Client: A glutamate on a helix of my target, a VOC family protein, meets both CDR1 and CDR3 of my nanobody design.

The target sequence is: MQTNSNKNNTTRFAPMLYLKNVADGIEFYKEAFNAKEIRRFSNDDGSVHVAEMTIENAMFHIHEEGSTTSKLSPATLGGTTTVLGIFVEDPDALMSKAIAAGATEISPMQDFDYGYRQGDIKDPFGHNWTFQKSI

The starting nanobody is: QVQLQESGGGLVQPGGSLRLSCAASGSISSLSFLGWYRQPPGKQREWVATIFRSGATTYADSVKGRFAISRDNAKNTVYLQMNDLKPEDTAVYYCNAWRGGVSSWGQGTQVTVSS

Backbone model:
Amino acid sequence: MQTNSNKNNTTRFAPMLYLKNVADGIEFYKEAFNAKEIRRFSNDDGSVHVAEMTIENAMFHIHEEGSTTSKLSPATLGGTTTVLGIFVEDPDALMSKAIAAGATEISPMQDFDYGYRQGDIKDPFGHNWTFQKSI
Amino acid sequence: QVQLQESGGGLVQPGGSLRLSCAASGSISSLSFLGWYRQPPGKQREWVATIFRSGATTYADSVKGRFAISRDNAKNTVYLQMNDLKPEDTAVYYCNAWRGGVSSWGQGTQVTVSS
Repeated sequence: MQTNSNKNNTTRFAPMLYLKNVADGIEFYKEAFNAKEIRRFSNDDGSVHVAEMTIENAMFHIHEEGSTTSKLSPATLGGTTTVLGIFVEDPDALMSKAIAAGATEISPMQDFDYGYRQGDIKDPFGHNWTFQKSI
Repeated sequence: QVQLQESGGGLVQPGGSLRLSCAASGSISSLSFLGWYRQPPGKQREWVATIFRSGATTYADSVKGRFAISRDNAKNTVYLQMNDLKPEDTAVYYCNAWRGGVSSWGQGTQVTVSS
């Protein structure tokens, strides 16, 4: 008998963020975004290959960069083509904490007529984030 | 909680250099990351630079190429080398350290860039 319906598949997105140094990423996202490290997978030399992280109940992965263009960090590539929009309980508080920890504000936290309160930051690794909630 | 004390501020002419120091009361090798921030007159505190445990550094766009953050774990000290200083760099500079969801701040040191 299966446990409660939480094992039934529901389609989800869990983005993979490439970084030059995953261990630095783990420390930053834990301190700055209130992220939790779920698990890490290390290389033989002890460096971190990939980590599973959550912010509240939303999962994302951070992965050491590879050699192909699709697996380069923003620092190596010189930019990114995505913005990671995350709905959180208190986006004002989270954005303030992120900025205090070294993220750069791109757009201030504000209400929009399409029904969201949003603010945009760039983290120290060059990934772009929107912290938001429905209003 | 680690205690932090900044020093090395002062009055300098445009184009000049200063080196700020931030002495910590405990081992900085145990900290998650350390940074420098500044508060210009009448403005909010803004991020300047971060140094991670790995030794990697990152900078605000306004200081890239002019400022360099570094640390000496044996001396429990973080530095900010500031070159080619401009009047807009005038601010109180604070160092900051993060561990376990808690940040610690120093008292600040004044940097004034004026001709």

Consultant: That is target E31, numbering each chain sequentially rather than by an antibody scheme. With D24 and E27 it forms an acidic stretch, beside a largely nonpolar surface made of F28, A100, A101, G102, P124 and F125. Every structure and effect we discuss is predicted, and none is measured.

Client: Binder G101, in CDR3, hydrogen-bonds to target E31 through its backbone. Briefly, how does G101Y change binding?

Consultant: It sharply erodes predicted binding, and the variant has no reliable placement. The loop may need glycine's flexibility, or lack room for a ring. The parent sequence, meaning the best design so far, stays unchanged.

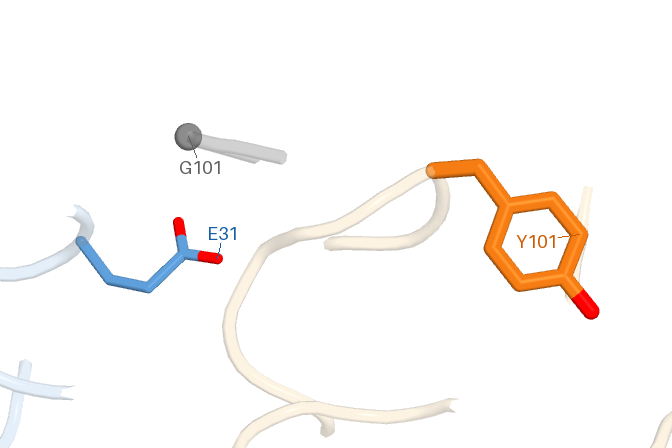
G101Y overlaid on the parent pose near target E31, with the old side chain gray, the new one orange and target residues blue. Throughout, dashed lines are the polar contacts of just the one model drawn; some don't hold up in repeat predictions, and the text doesn't count them.

Client: Binder F52, in CDR2, rests against target D24, F28, P124 and F125. Does F52V hold on more tightly?

Consultant: Seemingly not; its modelled grip loosens greatly, and no convincing complex emerges. Valine is hydrophobic too, but probably too short to fill the space beside the target's rings.

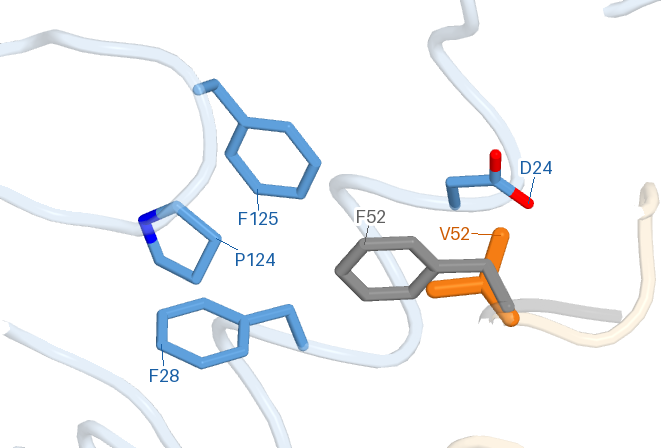
F52V overlaid on the parent pose, with target D24, F28, P124 and F125.

Client: F52H+V102Y changes that same ring along with binder V102, a CDR3 residue that grazes target E31. Would binding be unaffected?

Consultant: No, predicted binding would drop steeply, leaving the pose uncertain. Histidine may be too polar for this patch, though the step cannot separate the two substitutions.

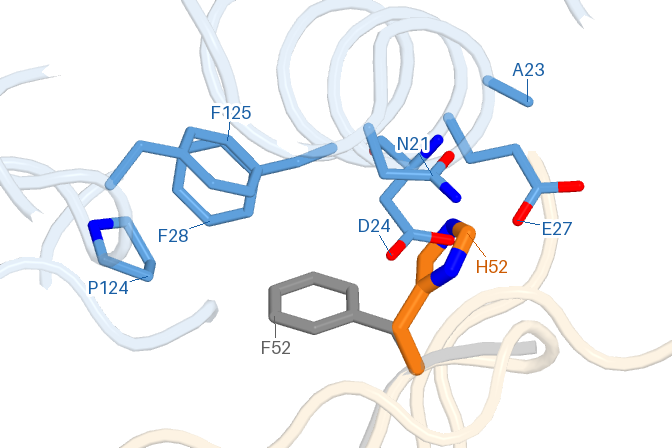
F52H overlaid on the parent pose, with target residues including D24, F28, P124 and F125.

Client: Binder R99, in CDR3, also only brushes target E31. Compared with the parent sequence, has R99Q improved binding?

Consultant: Yes, predicted binding has improved, and R99Q is carried forward. Glutamine makes the same marginal contact, so the contacts do not explain the gain.

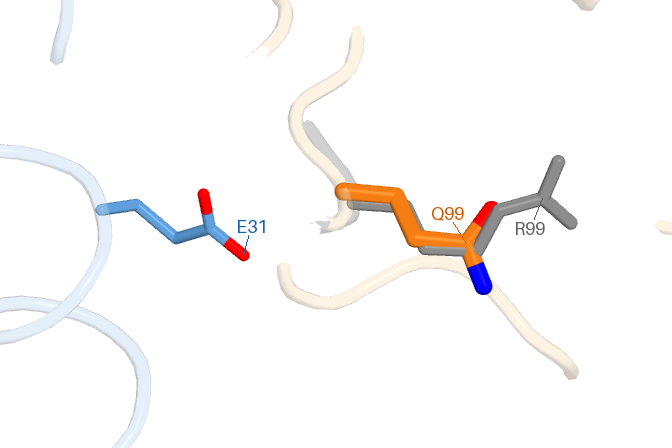
R99Q beside target E31.

Client: The backbone of binder G100, in CDR3, hydrogen-bonds to target E31. Would G100N's distant neighbour in CDR1 matter here? I mean binder F33, which lies against target F28, E31 and A101: would F33M count as affinity-maturing?

Consultant: No, it severely erodes computed affinity, with no dependable pose. A flexible methionine probably cannot replace a broad, flat ring spanning two helices.

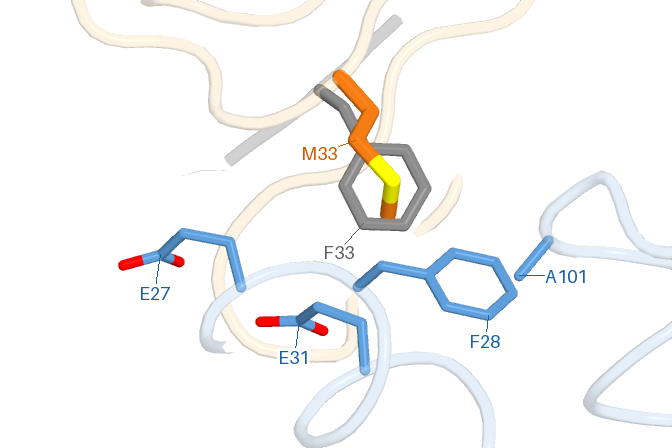
F33M with target E27, F28, E31 and A101.

Client: Binder T58, in CDR2, leans on target P124. What does T58M do to binding?

Consultant: It greatly weakens predicted binding, and the nanobody's position becomes unclear. The longer side chain may crowd a spot where compact threonine fits.

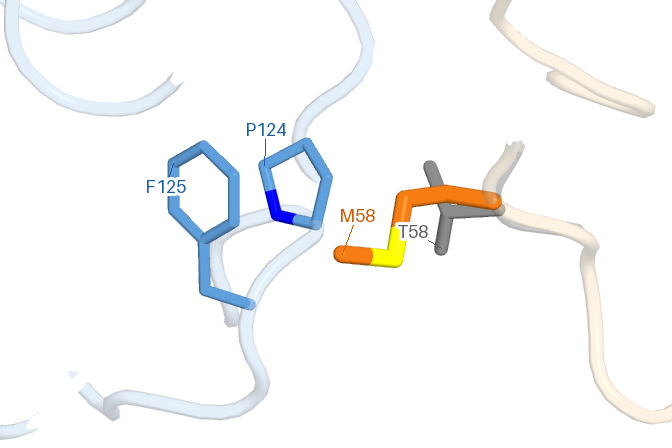
T58M with target P124 and F125.

Client: Returning to binder G100 and its backbone bond to target E31, does G100N grip more tightly?

Consultant: Seemingly not; its modelled grip stays similar, so the parent sequence keeps glycine. Asparagine retains the backbone bond, suggesting that its side chain is accommodated but adds little.

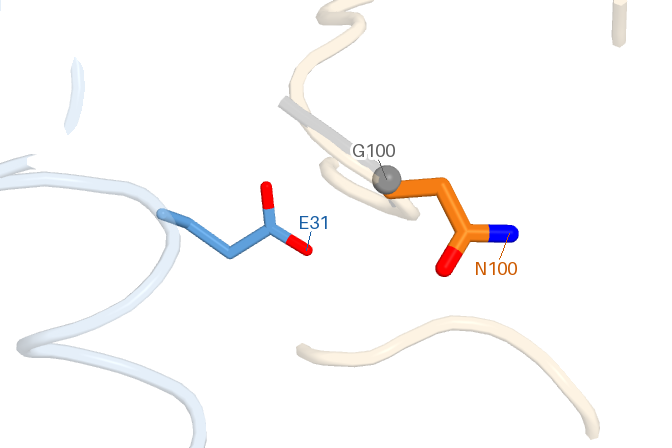
G100N beside target E31.

Client: Would F33V, replacing the binder ring that contacts target F28, E31 and A101, leave binding unaffected?

Consultant: No, expected binding would fall a long way, with no trustworthy complex. As with methionine, hydrophobicity alone seems insufficient without the ring's shape and reach.

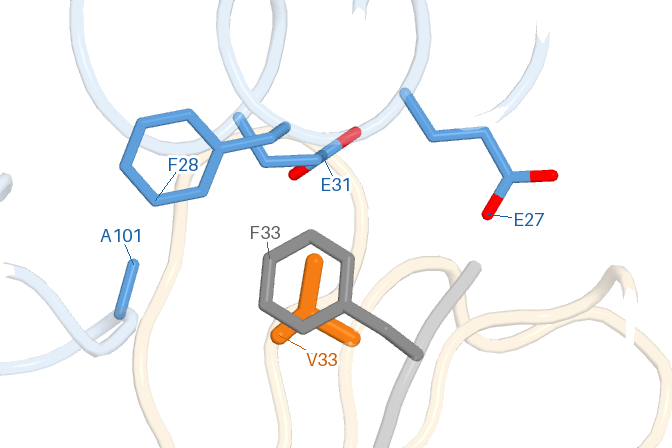
F33V with target E27, F28, E31 and A101.

Client: Binder A56, in CDR2, scarcely reaches target D24. Does A56Q improve on the parent sequence?

Consultant: Yes, predicted binding improves, and A56Q joins R99Q. Glutamine hydrogen-bonds to target D24, probably helping because its amide can reach and donate to the carboxylate, which alanine's methyl cannot.

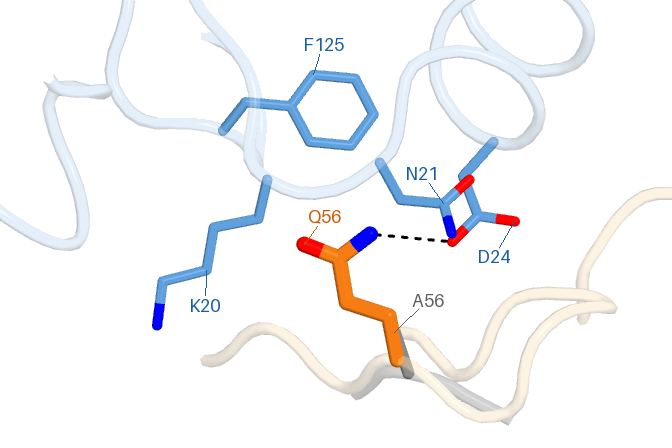
A56Q with target K20, N21, D24 and F125.

Client: In CDR1, binder S32 touches target E27 and hydrogen-bonds to E31, while binder F33 covers target F28, E31 and A101. Would S32A+F33Y mature affinity?

Consultant: No, computed affinity erodes badly, and no pose is convincing. Alanine removes a bonding hydroxyl, while tyrosine adds one where there may be no room. Either or both could be responsible.

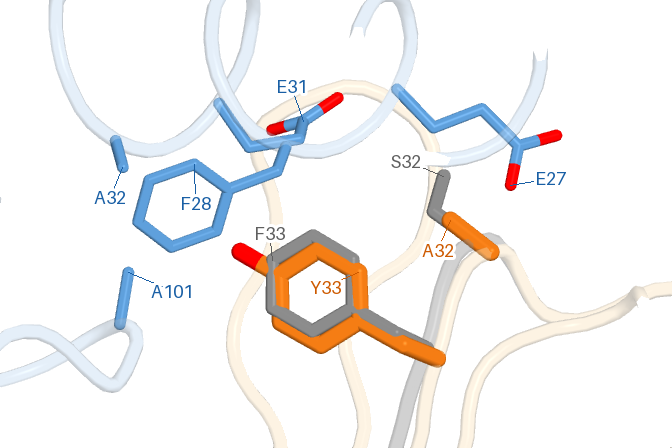
S32A+F33Y with target E27, F28, E31, A32 and A101.

Client: Binder F52 now sits against target D24, F28 and F125. How does F52R change binding?

Consultant: It cuts predicted binding heavily, leaving no reliable placement. Arginine might look like a partner for target D24, but all the replacements here are consistent with a need for a large nonpolar ring.

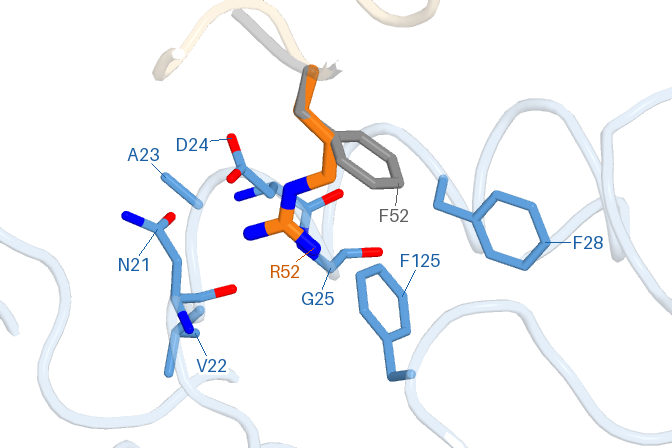
F52R overlaid on the parent pose, with target residues including D24, F28 and F125.

Client: Binder Q56 hydrogen-bonds to target D24, and binder Q99 skims target E31. Does Q56Y+Q99R hold on more tightly?

Consultant: Seemingly not; its modelled grip loosens greatly. Tyrosine settles against target K20 and F125 without the D24 bond, and arginine still only skims E31. The lost bond may matter, but this step also reverses the favorable R99Q, so tyrosine cannot take sole blame.

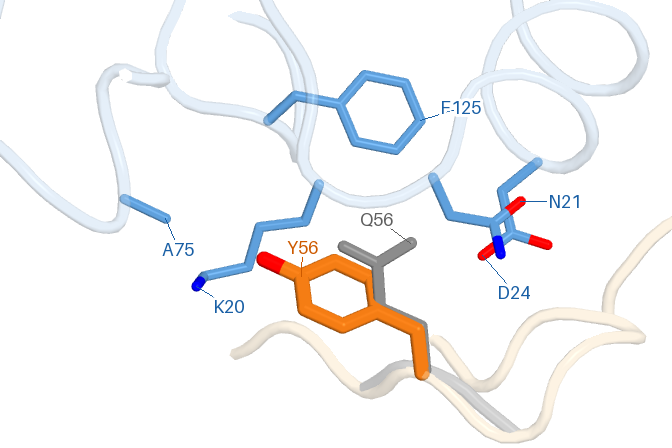
Q56Y with target K20, N21, D24, A75 and F125.

Client: Binder S54, in CDR2, hydrogen-bonds to target D24 through both backbone and side chain. Is it true that S54D would leave binding unaffected?

Consultant: No, predicted binding would plunge, with the pose left in doubt. Aspartate probably turns a hydrogen bond into repulsion between two negative charges.

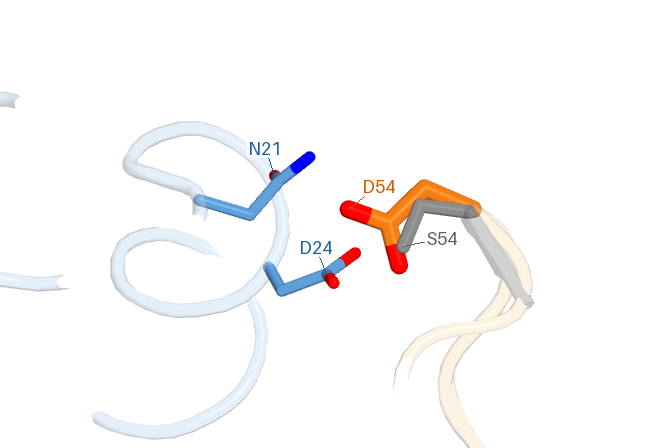
S54D overlaid on the parent pose, with target N21 and D24.

Client: Binder R53, in CDR2, lies along target E27 and forms a salt bridge with it, while binder Q99 hardly meets target E31. Has binding improved with R53S+Q99I?

Consultant: No, predicted binding has declined sharply, and no credible complex results. Losing the charge pair is a plausible cause, although isoleucine may contribute.

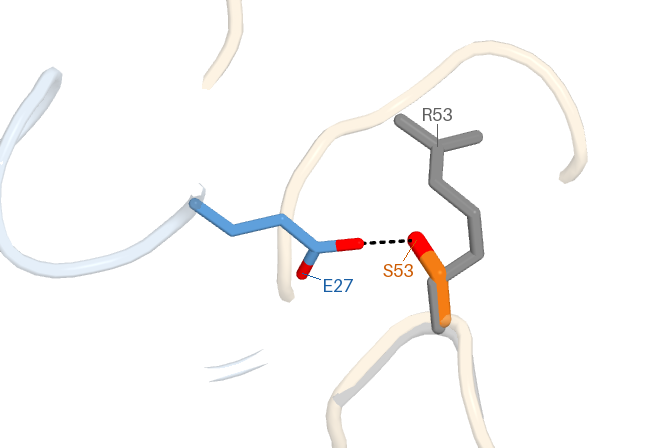
R53S beside target E27.

Client: Binder N96, in CDR3, hydrogen-bonds to the backbone of target A100. Would N96V be an affinity-maturing change?

Consultant: No, it erodes computed affinity. Valine makes no lasting target contact, and binder W98 loses its packing against target K97. Asparagine's bond may therefore also help position the nearby tryptophan.

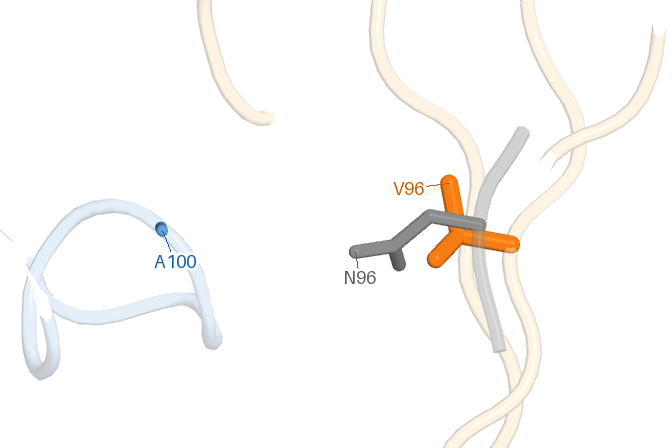
N96V beside target A100.

Client: Binder T57, in CDR2, has no consistent target contact, and binder V102 just grazes target E31. How does T57L+V102R change binding?

Consultant: It boosts predicted binding, and both substitutions are kept. Leucine has no consistent contact either, and arginine only grazes E31, so the contacts leave the gain unexplained. Positive charge near the acidic stretch might help, but neither substitution is isolated, and removing an arginine at binder position 99 also helps.

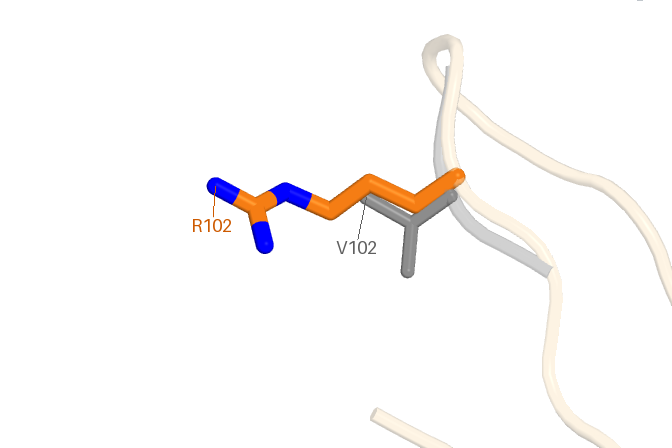
V102R, with no target residue close enough to be drawn.

Client: Where does that leave the design?

Consultant: The best design overall carries A56Q+T57L+R99Q+V102R. It is predicted to bind far better than the start, with a confidently modelled interface.

Its sequence is: QVQLQESGGGLVQPGGSLRLSCAASGSISSLSFLGWYRQPPGKQREWVATIFRSGQLTYADSVKGRFAISRDNAKNTVYLQMNDLKPEDTAVYYCNAWQGGRSSWGQGTQVTVSS

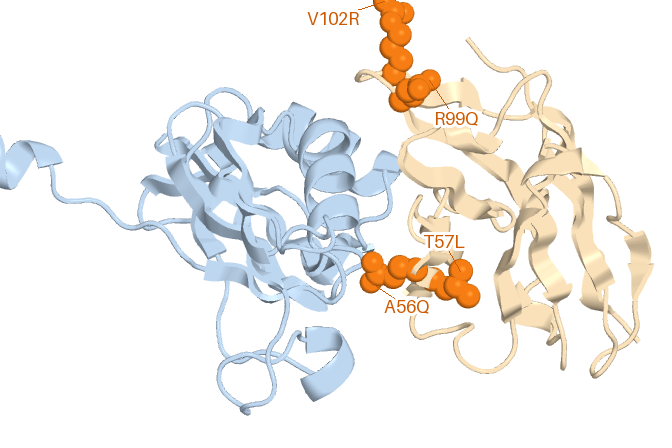
The whole final complex, with the target pale blue, the binder pale orange and side chains that differ from the start as orange spheres.

Client: So what does this target want from a binder?

Consultant: The predictions favor an aromatic core edged with partners for the target's acids. Phenylalanines at binder positions 33 and 52 both meet target F28, and binder W98 spans target E31, K97, A100 and A101. Around them, binder S54 and Q56 hydrogen-bond to target D24, binder R53 pairs with target E27, and binder S32 and the backbones of G100 and G101 engage target E31. The amide of binder N96 bonds to the target's backbone at A100, while compact binder T58 fits against target P124.

The framework takes part too, though no step probes it. Binder Y37 bonds to the target backbone from A100 to G102, binder W47 covers target G102 and P124, and binder D61 forms a salt bridge with target K122.

At the binder's margins, the predictions favor Q99 and the combination of L57 and R102, for unclear reasons. They argue against replacing either core phenylalanine, adding bulk at positions 58 or 101, removing the bonding polar side chains, or placing a negative charge against target D24.